Designing a Minibinder Against FabZ

The starting design is an 81-residue minibinder with two helices joined by a loop. Its second helix supplies most of the contacts with FabZ, the 3-hydroxyacyl-[acyl-carrier-protein] dehydratase from Gammaproteobacteria.

Target: MAIELDILKIQALLPHRYPFLLVDKVIACEAGSRLLAIKNVTYSEPFFEGYFPNKPIMSGVLILEAMAQTAGLLGFESAGGKPKDIICYLVGIDKAKFKRPVVPGDQLMIEARFLKHKHNLWLYECQASVDGKFVASAEIRYATVLLNLSKHKKGR

Starting binder: GEEEEEELEEAIEELERAIRKMSRRAKKLKDEYKELKEEGEENSFEGREIRAELKILKKRIKYSRDIVAILREALEALRRQ

Predicted starting complex, target first:
Amino acid sequence: MAIELDILKIQALLPHRYPFLLVDKVIACEAGSRLLAIKNVTYSEPFFEGYFPNKPIMSGVLILEAMAQTAGLLGFESAGGKPKDIICYLVGIDKAKFKRPVVPGDQLMIEARFLKHKHNLWLYECQASVDGKFVASAEIRYATVLLNLSKHKKGR
Amino acid sequence: GEEEEEELEEAIEELERAIRKMSRRAKKLKDEYKELKEEGEENSFEGREIRAELKILKKRIKYSRDIVAILREALEALRRQ
């Protein structure tokens, strides 16, 4: 539970980079169980480009992307880091629900929880909140595949 | 062996289906955005949502294609053994 990840450690686990890396910080992680992350929403974000004079609202698809990144962090942190011989890829996002808008000035709290693992499929549930109030939830599905790059290597 | 080869082939097929689905979604959204732009509504709620989804889809397609390339390289190496 005492694991915290700053942006540099997050970048070591996830392939996403500016401006598509949405998770700012991990503040808690119970390996194999749950991870709590922060996304601070500011008016200077690239995804608010073109919103003036309309009210800036963080799009639902971006909230889902932040959830997917949070679930990926839980998966990699639970595995002890990013494995060299395993490829992990997003299969899908399901059961998305949205209840409240997210606006500049909000701190989005995102919790990912491990649900189940069957064969190469990993299922997570994510919930997002602002000031303790429910914002959104979704289920995130990842798959893993083993590359076996060193298997049966016999000199040539 | 054959088990490893099948696993790689299945992952590639799954990712390529996902890429096609995302690409069709992106094309549909681009067409809808063109209509909104012609009506002066590109900065409406709908126009902003389309732009956001198109940006995410573009990145997911790229990530998926990069992964397919890695998996195809691994599959070719396995078949040469």

The binder's first helix rests against target Tyr89, while the second runs from target Tyr51 past Glu65 to Val145. Every structure and outcome here is computed, with no laboratory measurement behind it. Each step is compared with the baseline, the best design so far, and every substitution is in the binder.

1. Glu49 packs against and hydrogen-bonds to target Ser59. Is threonine in its place tolerated without loss of predicted affinity? No, the loss is large, and no reliable pose emerges. Threonine is probably too short to keep that bond.

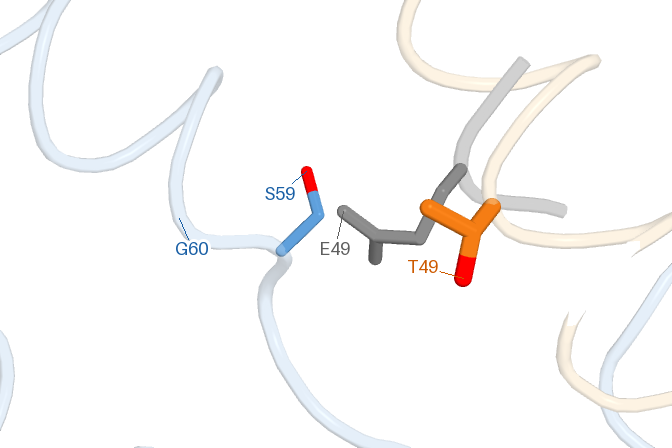
Threonine in place of Glu49 near target Ser59 and Gly60, with the old side chain gray, the new orange and target residues blue. These views use one predicted model apiece and draw its polar contacts as dashes; some don't hold up in repeat predictions, and the text doesn't count them.

2. Glu53 lies against target Val61. Is isoleucine there likely to make the binder stickier? No, likely far less sticky. Isoleucine still meets Val61, but contacts with target Asn54 and His16 disappear elsewhere. The local packing does not explain the drop.

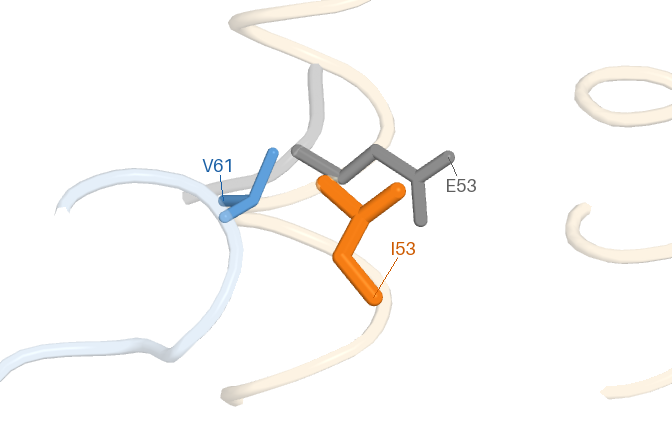
Isoleucine in place of Glu53, beside target Val61.

3. Leu15 touches target Tyr89, Arg48 target Tyr51, and Ile67 target Ile87 and Tyr89. Is weaker binding predicted with tryptophan, valine and leucine in their respective places? Yes, it is predicted to be much weaker, with no dependable pose. Tryptophan may crowd Tyr89, but any of the three could be responsible.

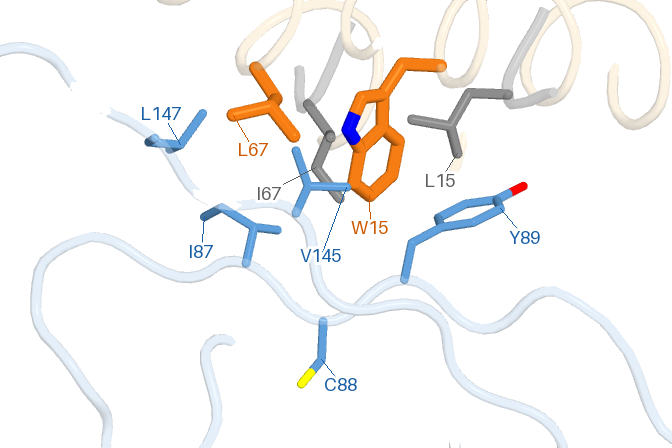
Tryptophan in place of Leu15 and leucine in place of Ile67, near target Ile87 and Tyr89.

4. Leu15 meets target Tyr89, Lys59 meets target Phe20, Arg51 grazes target Glu49 and Gly50, and Arg80 has no lasting partner. Do glutamines at 15 and 59, histidine at 51 and alanine at 80 weaken or strengthen the predicted grip? Neither, and the baseline stays. Both glutamines keep the aromatic contacts, suggesting that these sites accept polar side chains.

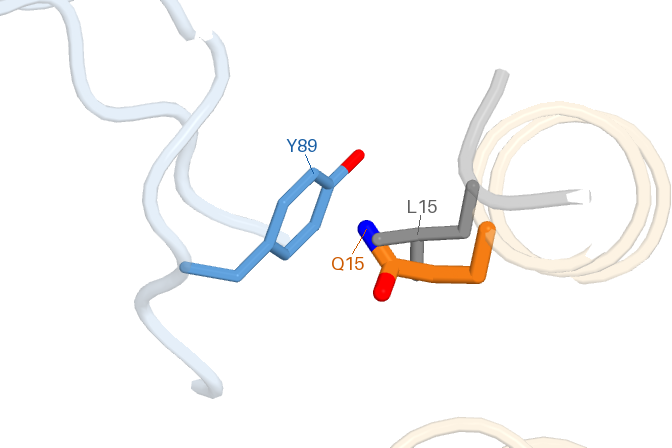
Glutamine in place of Leu15, beside target Tyr89.

5. Glu14 hydrogen-bonds to target Tyr89, Arg48 touches target Tyr51, and Ile56 sits against target Leu62 and Glu65. Do isoleucine at 14, leucine at 48 and arginine at 56 make the modelled binder stickier? No, far less sticky, and its placement becomes uncertain. Isoleucine cannot supply the side-chain hydrogen bond and arginine may be too bulky, though neither is tested alone.

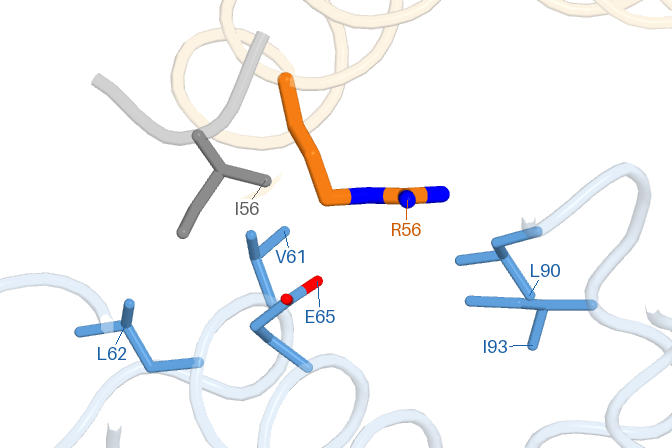
Arginine in place of Ile56, near target Val61, Leu62 and Glu65.

6. Glu4 and Glu14 hydrogen-bond to target Asn148 and Tyr89 respectively, while Gln81 brushes target Lys151. Are glutamine at 4, lysine at 14 and leucine at 81 tolerated? No, predicted affinity falls. Leu81 settles against Lys151, but both hydrogen bonds go and Ile67 leaves Tyr89, which plausibly outweighs the gain.

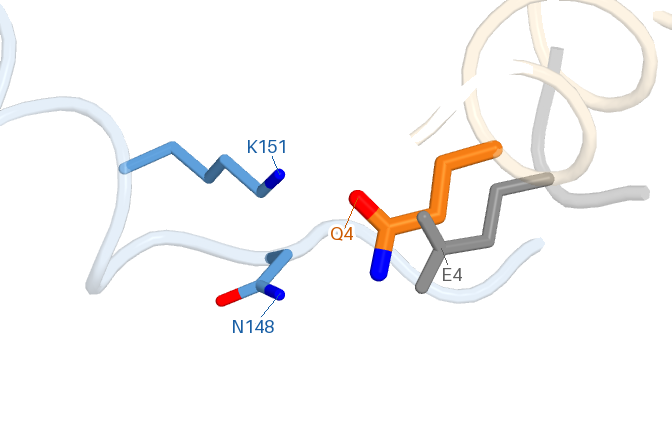
Glutamine in place of Glu4, near target Asn148 and Lys151.

7. Arg48 rests on target Tyr51. Is tyrosine in place of Arg48 likely to make the binder stickier? Yes, likely stickier, and this becomes the baseline. Tyr48 packs among target Phe47, Phe48, Tyr51 and Ser59, and hydrogen-bonds to the target backbone at Ile57 and Ser59. The ring appears to fill an aromatic pocket while its hydroxyl anchors it.

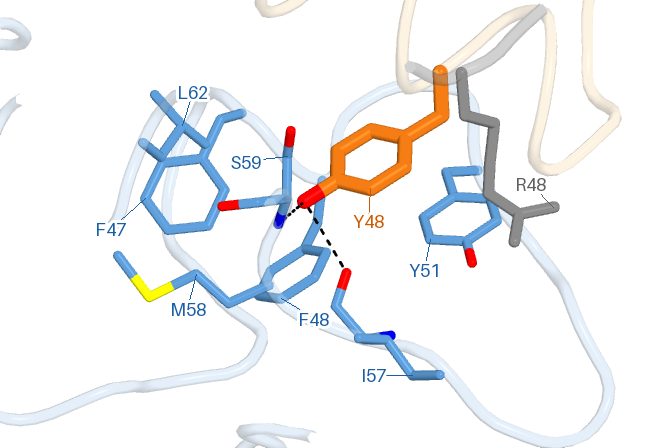
Tyrosine in place of Arg48, among target Phe47, Phe48, Tyr51, Ile57 and Ser59.

8. Asn43 touches target Gly50, Ile56 target Leu62 and Glu65, and Ala74 only skims target Leu147 and Leu149. Is weaker binding expected with histidine at 43, valine at 56 and arginine at 74? No, better binding is predicted, and all three carry forward. His43 and Arg74 hydrogen-bond to the target backbone at Gly50 and Leu147 respectively, and Val56 meets target Val61. The new bonds may secure both ends of the interface.

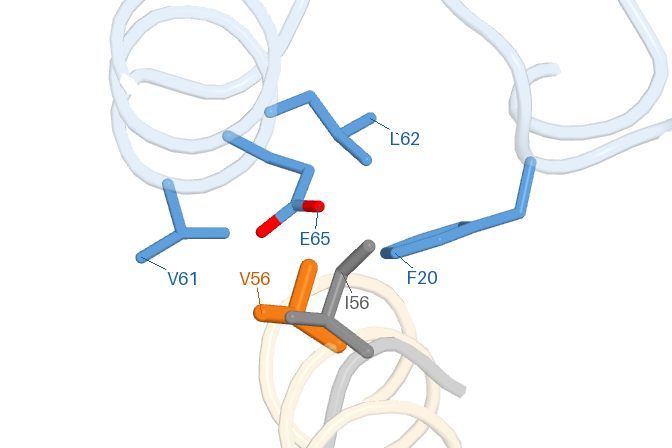
Valine in place of Ile56, near target Val61, Leu62 and Glu65.

9. Tyr63 now makes only glancing contact with target Pro15. Does leucine in its place weaken or strengthen the computed grip? Neither, so tyrosine stays. Leucine fits against target Pro15 and His16, but this apparently adds little.

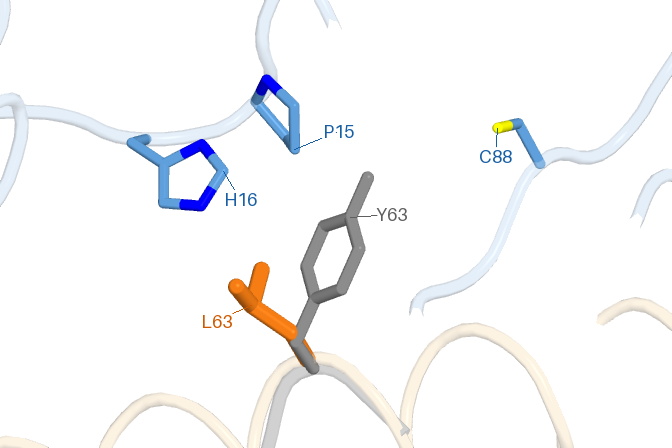
Leucine in place of Tyr63, near target Pro15 and His16.

10. Glu53 touches target Val61, Lys55 grazes target Phe20, Pro46 and Phe47, and Arg60 lies on target Leu90 and forms a salt bridge with target Glu65. Do leucines at 53 and 55 and methionine at 60 make the modelled binder stickier? No, much less sticky, with no convincing pose. Methionine would leave Glu65 without its charged partner, although step 2 also casts suspicion on position 53.

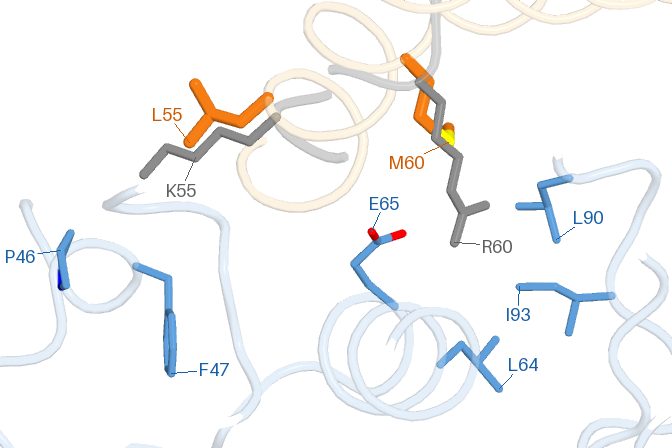
Methionine in place of Arg60 and leucine in place of Lys55, overlaid on the baseline pose near target Phe47, Glu65 and Leu90.

11. Ala52 scarcely reaches target Ser59, Val61 and Leu62. Is isoleucine tolerated there? Yes, with predicted affinity about unchanged, and the baseline stands. Isoleucine packs against target Phe47, Ser59 and Leu62, but Tyr48 loses target Phe48, so the effects may cancel.

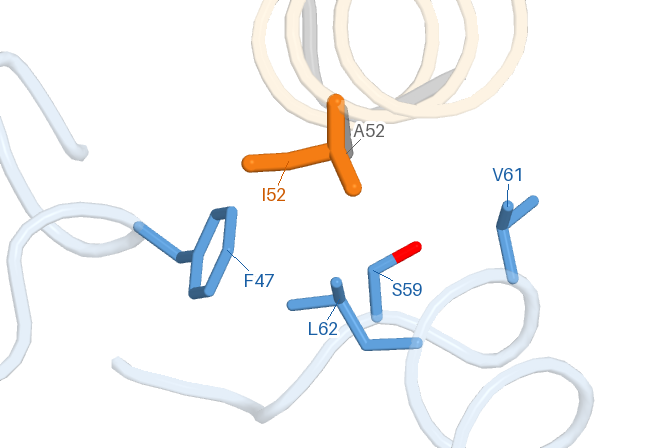
Isoleucine in place of Ala52, near target Phe47, Ser59 and Leu62.

12. Leu8 brushes target Val145 and Leu147, Glu14 bonds to target Tyr89, Tyr48 fills its pocket, and Leu71 meets target Ile87. Are valine at 8, glycine at 14, tryptophan at 48 and lysine at 71 likely to add stickiness? No, the binder is likely far less sticky, and no pose is trustworthy. Tryptophan lacks the anchoring hydroxyl and glycine can destabilize a helix, but the causes cannot be separated.

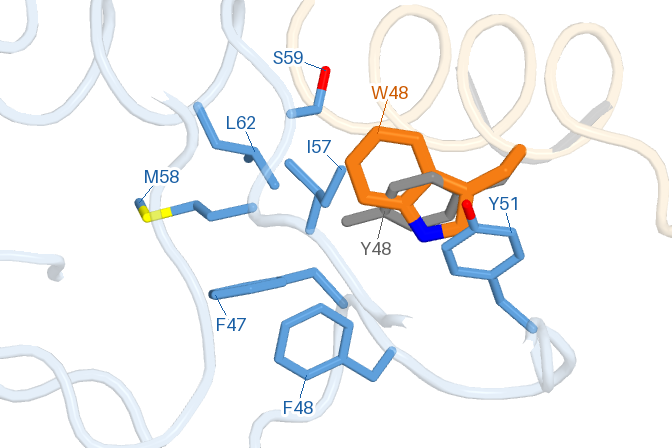
Tryptophan in place of Tyr48, overlaid on the baseline pose near target Phe48, Tyr51, Ile57 and Ser59.

13. Glu14 bonds to target Tyr89 and Arg51 to the backbone of target Gly50, while Lys55 skims target Phe20 and its surroundings, and Leu78 target Ser150. Is weaker binding predicted with serine at 14, leucine at 51, alanine at 55 and glycine at 78? Yes, it is expected to be far weaker. Leu51 meets target Tyr51 and Ala55 target Phe20, but this packing seemingly cannot replace the two lost hydrogen bonds.

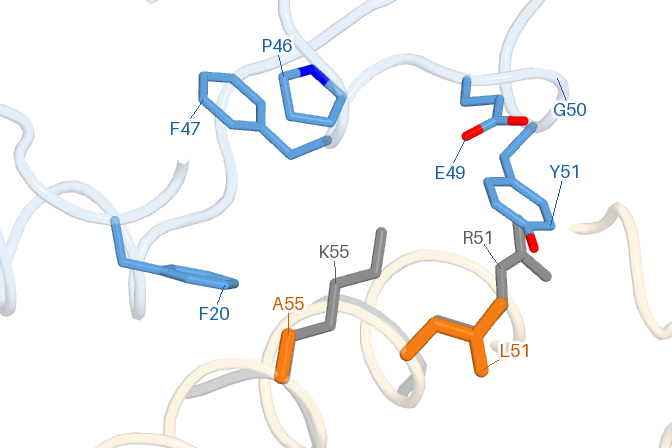
Leucine in place of Arg51 and alanine in place of Lys55, near target Phe20, Gly50 and Tyr51.

14. Glu4 now hydrogen-bonds to target Ser150, Ala52 lightly touches target Ser59, Val61 and Leu62, and Lys59 rests on target Phe20. Do leucine at 4, valine at 52 and asparagine at 59 weaken or strengthen the predicted grip? They strengthen it, and all join the baseline. Leu4 lies along target Leu146, Leu147 and Asn148, Val52 meets Ser59 and Leu62, and Asn59 keeps Phe20. Added nonpolar packing is a plausible shared explanation.

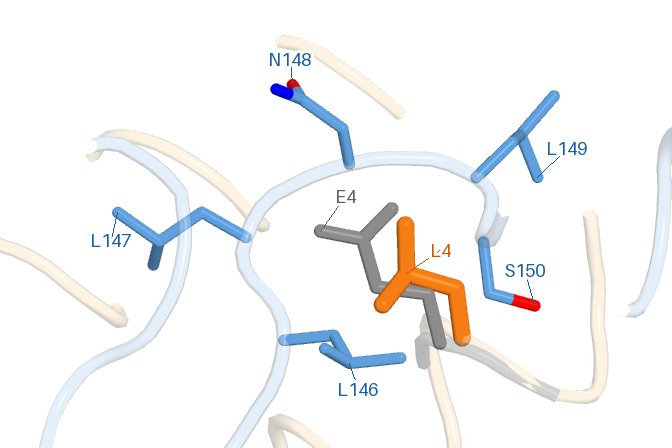
Leucine in place of Glu4, beside target Leu146, Leu147 and Asn148.

15. Phe45 packs against target Tyr51 and Ile57, Glu53 grazes target Val61, Asn59 touches target Phe20, and Leu71 target Val145. Do tryptophan at 45, arginine at 53, leucine at 59 and arginine at 71 make the modelled binder stickier? No, far less sticky, without a credible pose. Extra bulk at 45 or positive charge at 53 or 71 could each contribute.

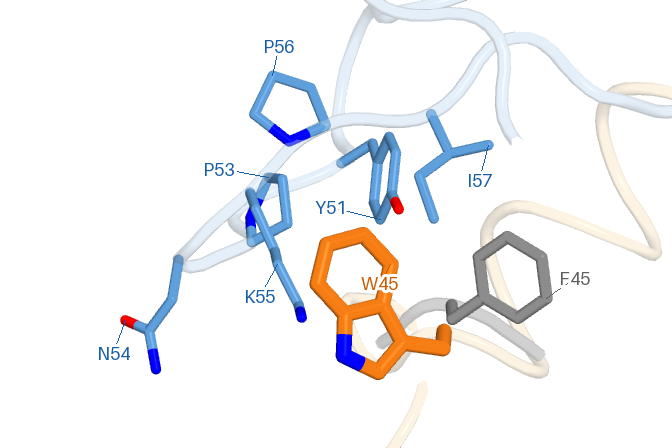
Tryptophan in place of Phe45, overlaid on the baseline pose near target Tyr51 and Ile57.

16. Ala11 meets target Tyr89 and Val145, Tyr48 occupies its pocket, and Glu53 brushes target Val61. Are valine at 11, leucine at 48 and aspartate at 53 tolerated? No, predicted affinity drops sharply and the binder shifts. Val11 keeps its partners and Asp53 bonds to target Ser59, but Leu48 touches only target Gly50 and Tyr51. Losing the tyrosine's backbone bonds is a likely contributor.

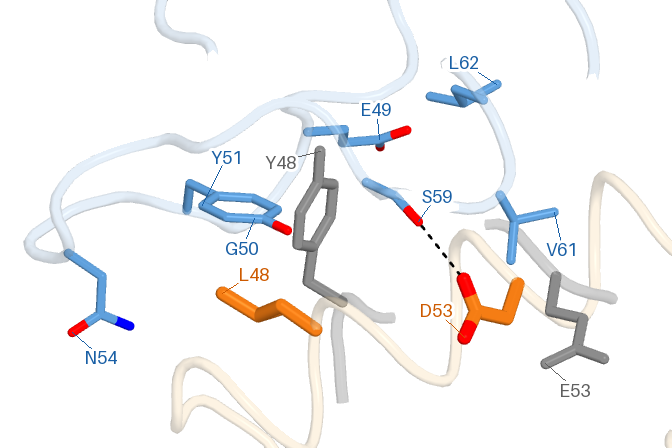
Leucine in place of Tyr48 and aspartate in place of Glu53, near target Gly50, Tyr51, Ser59 and Val61.

17. Glu3 and Glu10 have no steady partners, Glu7 grazes target Val145, and Tyr63 target Pro15. Are alanines at 3 and 10, serine at 7 and leucine at 63 likely to make the binder stickier? Yes, likely stickier, and all four are kept. Leu63 meets target Pro15 and His16, and Ile67 regains target Tyr89. Leucine alone made little difference on an earlier baseline, so removing negative charge may matter, though the contacts do not settle this.

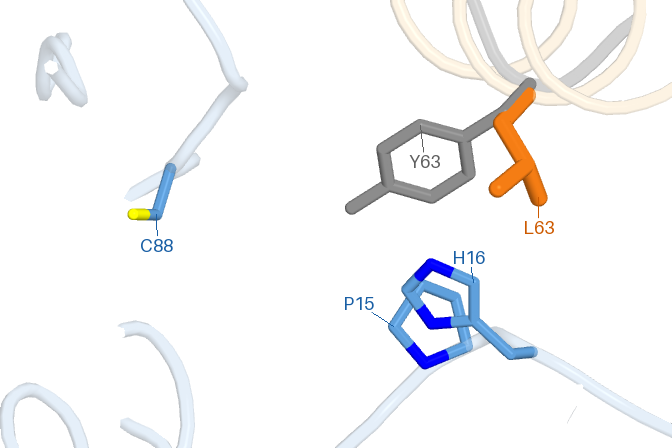
Leucine in place of Tyr63, beside target Pro15 and His16.

Step 17 gives the best design overall, with a confidently modelled interface and predicted binding far better than at the start.

Final binder: GEALEESLEAAIEELERAIRKMSRRAKKLKDEYKELKEEGEEHSFEGYEIRVELKVLKNRIKLSRDIVAILRERLEALRRQ

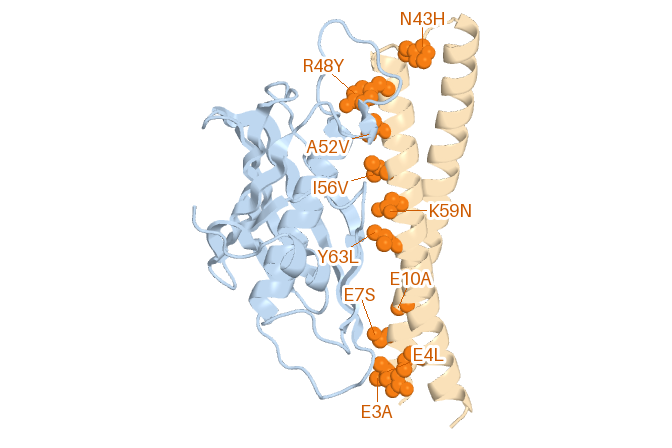
The final complex, with the target pale blue, the binder pale orange and side chains that differ from the start as orange spheres.

What does this target want? The predictions favor tyrosine at binder position 48, the one gain isolated to a single substitution, with its ring in the aromatic pocket and hydrogen bonds to the target backbone. They favor keeping Glu49 for target Ser59, and Glu53 despite its light contact. With less certainty, they favor Glu14 for target Tyr89, Arg60 for target Glu65, and His43, Arg51 and Arg74 as partners for the target backbone.

Nonpolar packing comes from the binder's Phe45, compact valines at 52 and 56, and Leu4, Ile67 and Leu71 along the target's strands. Binder positions 15, 59 and 63 appear more forgiving. The predictions caution against shortening Glu49, making position 53 hydrophobic and, on evidence from combined substitutions, replacing Tyr48, putting positive charge at 71 or giving up the polar contacts at 14 and 60.